Binder substitutions against Brevundimonas aspartate-semialdehyde dehydrogenase

The target was aspartate-semialdehyde dehydrogenase from an unclassified Brevundimonas, possibly a single domain of it.

Target sequence: MKVHMLGLAGMLALTLAGCGNGGDAATDPAAAEAPVAATGPVLSGEGLVIGSDTIAFGSPAAAAVQAVTAAMGSEPVQTANADCPTGATEDFAWGDKLAILTRDGAFIGWHSSQAGPATASGVRTGDTRTKAETAPGFEMMESQFEQPMFGVDGVYGFLNADSQSIGVLYAGDTCIAS

Starting minibinder: MKNKGYKFLLIIYVETRDGKIKTIMKYYKAKDEEEAYRQFYRELFEDMIKKGEIERLVDVTILKKK

All structures and effects on binding described here were computed, not measured.

The first trial paired K64->Y with K65->R in the binder and was disfavored by the calculation. In the starting design, which served as the reference, K64 ended the third strand, making backbone hydrogen bonds to target E146 and Q147 and a salt bridge to E146. K65, in the tail, lay against target F145. The variant could not be placed reliably. Tyrosine cannot form the salt bridge, a plausible cost, though neither substitution was isolated.

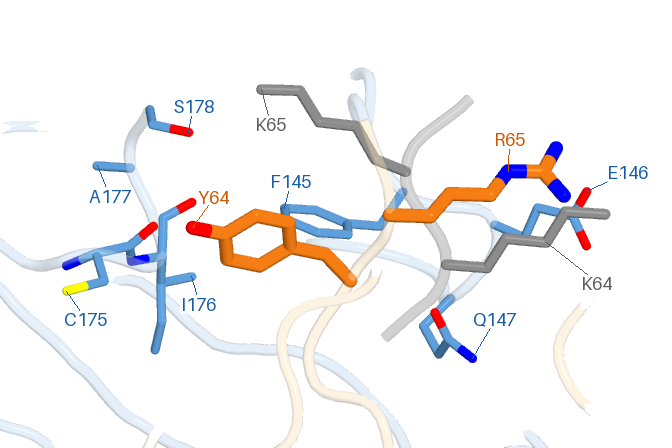
K64->Y and K65->R laid onto the earlier pose near target F145, E146 and S178, with old side chains gray, new ones orange and target residues blue. The close-ups each come from a single predicted structure, whose polar contacts are dashed; the description keeps to bonds found in a majority of the models.

Trial 2, I21->Q with L63->N, was expected to hurt badly. Binder I21, on the second strand, had rested on target G95, while L63, on the third, had nestled against target F145, Q147 and F158. No convincing complex emerged. Both substitutions put a polar amide in place of hydrocarbon, and asparagine seems a poor partner for those phenylalanine rings.

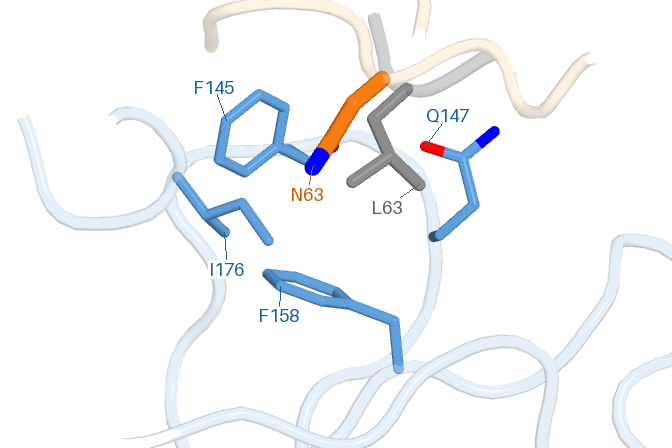
L63->N laid onto the earlier pose beside target F145, Q147 and F158.

The calculation strongly disfavored trial 3, which combined I62->L, L63->S, K64->R and K66->E. This stretch of the binder had run along target S143 to Q147, held largely by backbone hydrogen bonds, and the variant's position was uncertain. Serine would leave the phenylalanines poorly covered, and glutamate at 66 would bring a negative charge beside target E146. Either could have contributed.

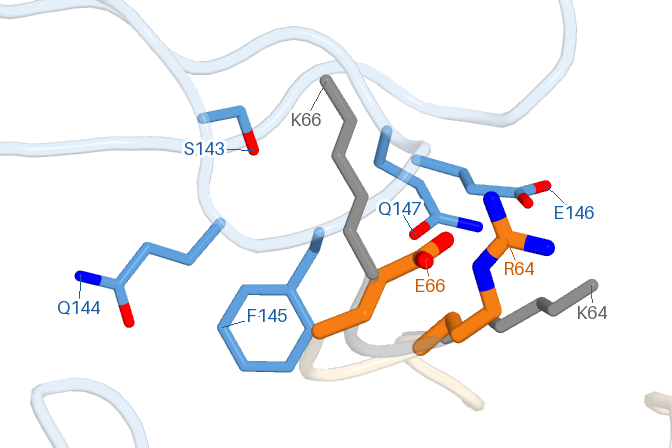
K66->E and K64->R laid onto the earlier pose along target S143 to Q147.

In trial 4, K65->R alone made no appreciable difference to predicted binding. Arginine kept the lysine's contact with target F145 and its hydrogen bond to the backbone of target S178, and added one to target Q144. The reference stayed as it was, but the result pointed to K64->Y as the likelier problem in the first trial.

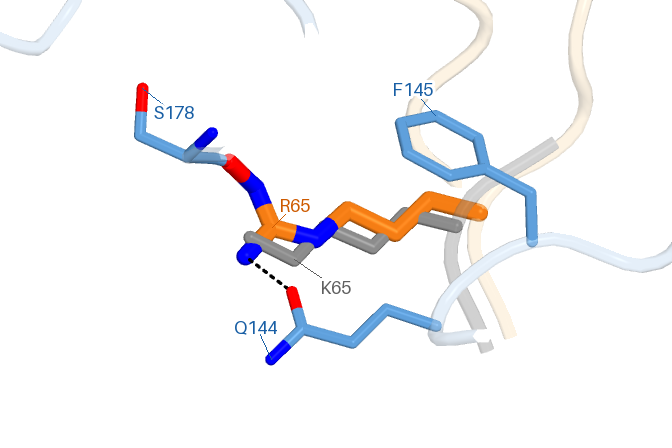
K65->R with target Q144, F145 and S178.

Trial 5 brought together Y27->L, D59->Q, L63->I and K64->H, and was expected to hurt considerably. Binder Y27, on the second strand, had leaned on target P85 and hydrogen bonded to target S178 and the backbone of C175; leucine has no hydroxyl for such bonds. Histidine would be an unreliable salt-bridge partner at 64, and isoleucine changes the shape at 63. D59 had only grazed the target. With no dependable pose, the blame could not be divided.

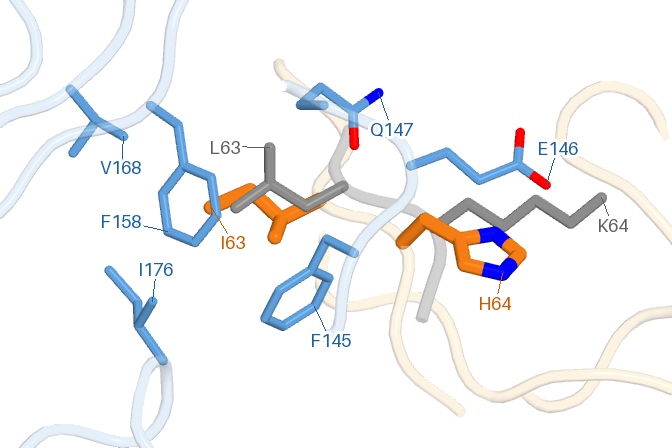
K64->H and L63->I laid onto the earlier pose near target F145, E146, Q147 and F158.

I21->D and K64->F, in trial 6, were disfavored by the calculation. The model gave no trustworthy arrangement of the complex. An aromatic ring had again displaced the lysine that paired with target E146, while aspartate put a charge where isoleucine had covered target G95, next to the acidic D96. Both are reasonable suspects.

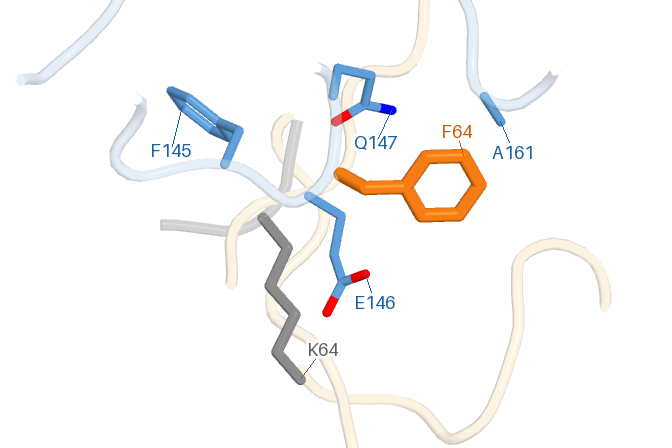
K64->F with target F145, E146 and Q147.

Trial 7 made L9->K, K22->L, V58->M and L63->K, and the set was expected to do substantial harm. Binder L9, on the first strand, had touched target F145 and I176, and K22 had rested on target T79, whereas V58 had no persistent contact. The variant did not dock convincingly. Lysines at both 9 and 63 would bring charge onto the nonpolar patch around F145, which may explain the loss.

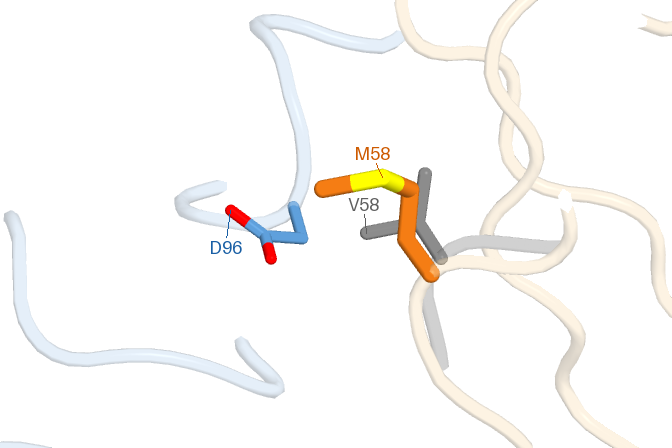
V58->M laid onto the earlier pose, with target D96.

Trial 8 tested T61->I, and the calculation was essentially indifferent. The threonine, on the binder's third strand, had made no lasting contact, while isoleucine reached target V168. That nonpolar pairing was not enough by itself to displace the reference.

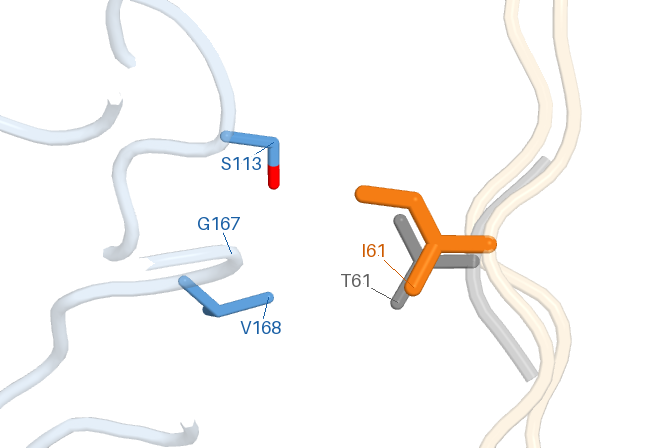
T61->I with target S113, G167 and V168.

Trial 9 combined T23->E, M25->K, Y41->E and T61->I, and was favored by the calculation. On the binder's second strand, M25 had lain against target H111, C175 and I176, with a backbone hydrogen bond to N81. Lysine traded these for a salt bridge to target D91 and a hydrogen bond to H111. T23 had only brushed the target, but glutamate also hydrogen bonded to H111, at the price of sitting near the like charge of D91. The neighboring lysine may have eased that repulsion.

I61 again met target V168, and helix position 41 had no steady contact before or after. Elsewhere, binder I11 gained contact with target I176, and binder Y13 with target G95. Since T61->I had been neutral alone, the polar pair at 23 and 25 is an attractive explanation, though unproven. All four substitutions went into the new reference.

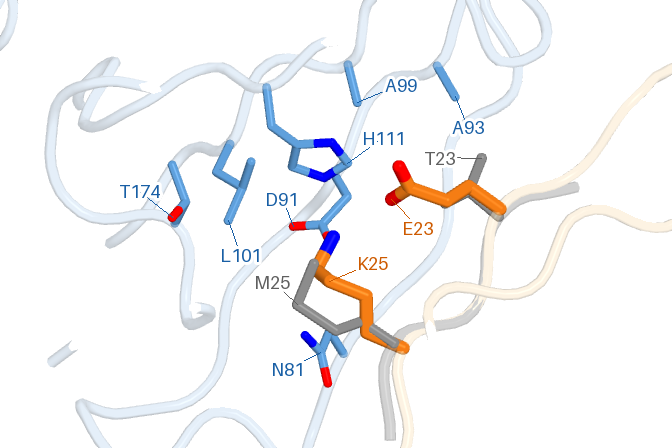
M25->K and T23->E near target N81, D91 and H111, with the old binder laid onto the new pose.

Trial 10, I11->V with L57->M, was heavily disfavored. No reliable pose was found. Valine is a carbon shorter than isoleucine and may have fallen short of target I176. Binder L57 had no stable target contact, so any effect there might have come through the binder's own fold. The contacts hardly explain so large a loss from such conservative changes.

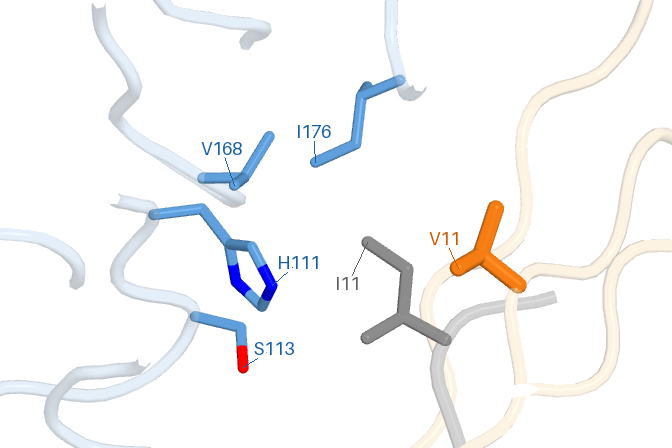
I11->V with target H111, V168 and I176.

E23->K, L57->F, I61->V and K64->E made up trial 11, which was expected to hurt severely. The complex was poorly defined. Lysine at 23 would remove the repulsion with target D91, but also replace the glutamate bonded to target H111 and add a positive charge beside binder K25. Glutamate at 64 would face target E146, and valine at 61 would offer less to target V168. F57 replaced a residue with no steady contact. No single cause could be identified.

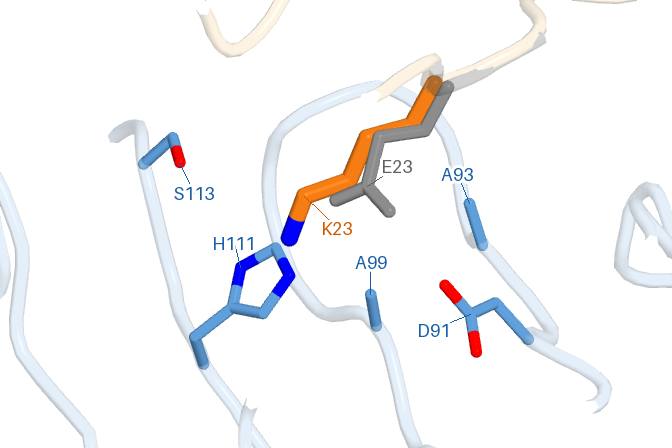
E23->K laid onto the earlier pose near target D91 and H111.

In trial 12, R56->S with K64->L was expected to hurt. Binder position 56 did not engage the target in either form. Leucine at 64 kept the backbone pairing and packing with target E146, but the backbone hydrogen bond to target Q147 disappeared. Although this reference showed no salt bridge at 64, a positive charge beside E146 may still have been useful. An indirect effect of S56 could not be excluded.

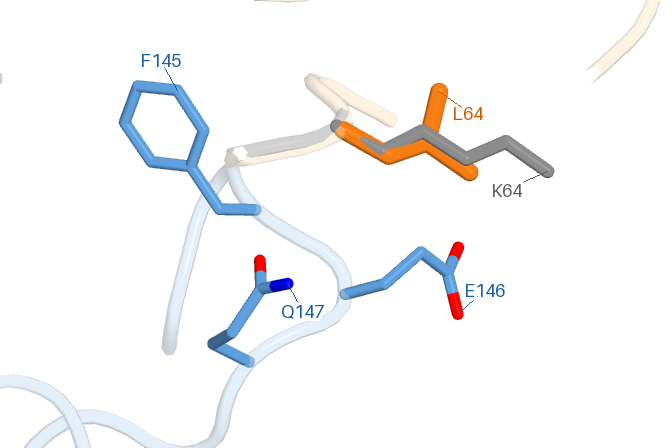
K64->L with target F145, E146 and Q147.

Y37->S, in trial 13, was expected neither to help nor to hurt. This position in the binder's helix made no consistent contact with the target as either tyrosine or serine, which fits the neutral result. The substitution was not kept.

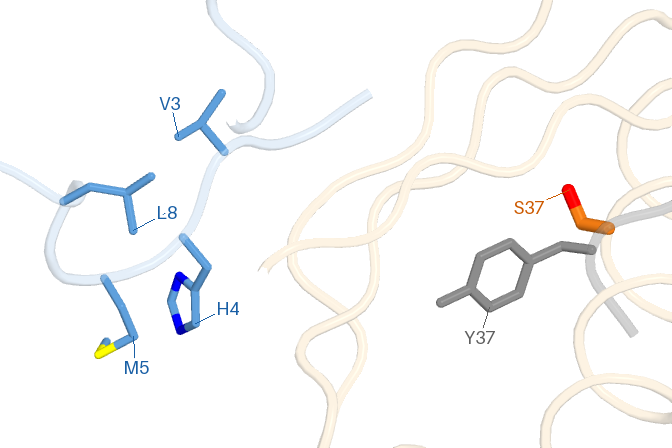
Y37->S with target V3, H4, M5 and L8.

Trial 14 returned to K65->R, and the calculation favored it. In the current reference, the lysine only lay against target F145. Arginine kept that contact and hydrogen bonded to target Q144 and S178, as its longer reach and guanidinium group allow. Binder Y27 also gained a hydrogen bond to target N81 and contact with D83. The same substitution had been neutral in trial 4, perhaps because lysine there already bonded to S178, leaving less to gain. R65 joined the reference.

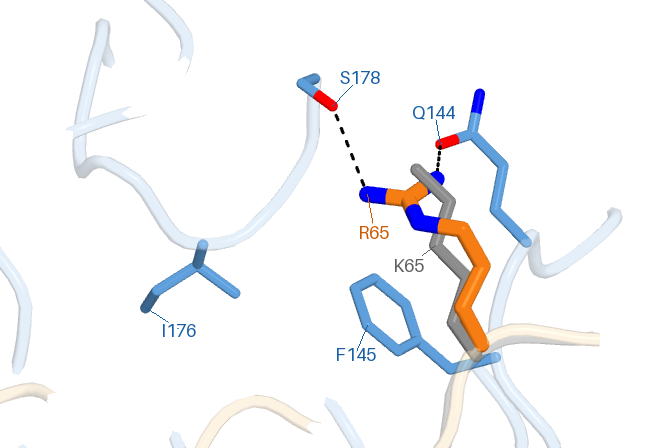
K65->R with target Q144, F145 and S178.

Trial 15, E23->T with K66->Q, was strongly disfavored by the calculation. Restoring threonine removed the hydrogen bond to target H111 and a backbone bond to target T79, leaving only glancing contact. Binder K25 also lost its packing on H111, and Y27 its contacts with target N81 and D83. Glutamine at 66 kept the lysine's contacts along target Q144 to E146 and added a hydrogen bond to the F145 backbone. The contacts therefore point toward position 23, although losing a positive charge near E146 may also have mattered.

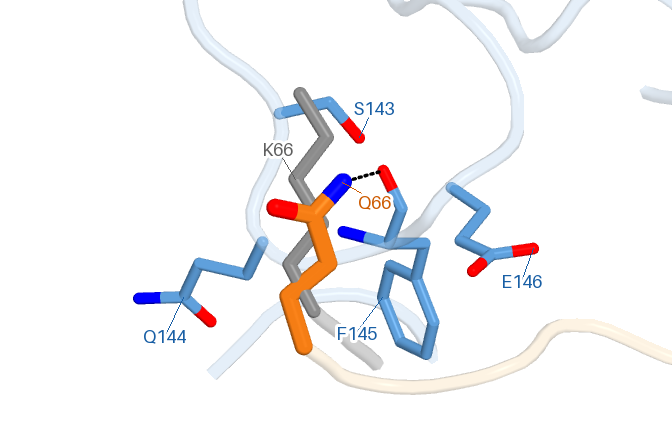
K66->Q along target S143 to E146, with the old binder laid onto the new pose.

A36->L and D59->S, in trial 16, were expected to help. Binder D59, on the third strand, had sat close to target D96, acid against acid, whereas serine was uncharged and only skimmed it. Helix position 36 made no regular target contact either way. Relief of the repulsion is the simplest reading, though leucine might have helped within the binder. The gain came even though binder E33 now lay near the like charge of target E146 and R65 lost its hydrogen bond to target Q144. Both substitutions were retained.

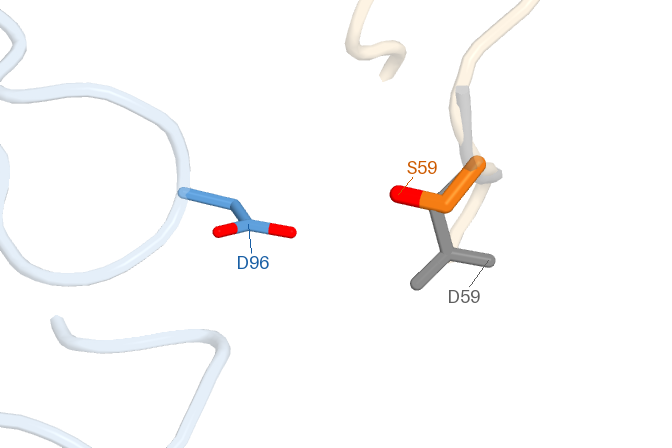
D59->S beside target D96.

This design was the best of the run, carrying T23->E, M25->K, A36->L, Y41->E, D59->S, T61->I and K65->R. It was strongly favored over the start, and its interface was predicted with confidence.

Final sequence: MKNKGYKFLLIIYVETRDGKIKEIKKYYKAKDEEELYRQFERELFEDMIKKGEIERLVSVIILKRK

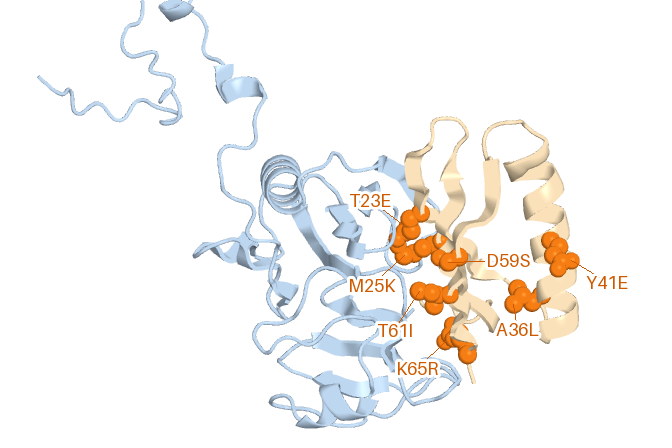
The final complex, with the target pale blue, the binder pale orange and side chains that differ from the start as orange spheres.

The predictions favor a binder that covers the target's nonpolar patch, with leucine at 63 against F145 and F158, and L9 and I11 against I176. Binder residues 62, 64 and 66 supply backbone hydrogen bonds along target S143 to Q147, with lysine preferred at 64 beside E146. Arginine at 65, over F145, helped in one background and was neutral in another.

Around target H111 and D91, the favored arrangement is polar, with glutamate at 23 and lysine at 25. Binder Y13 and I21 cover target G95, Y13 also hydrogen bonds to S113, and Y27 offers a ring to P85 and a hydrogen bond to the C175 backbone. A small neutral residue appears to suit position 59 near target D96, while isoleucine at 61 fits against V168 without a demonstrated benefit of its own.

The calculations argue against putting polar or charged side chains on the phenylalanine patch, shortening I11, or giving up E23. Every variant that replaced L63 or K64 was also disfavored, even with isoleucine or arginine, though each carried other substitutions, so these are cautions rather than isolated effects.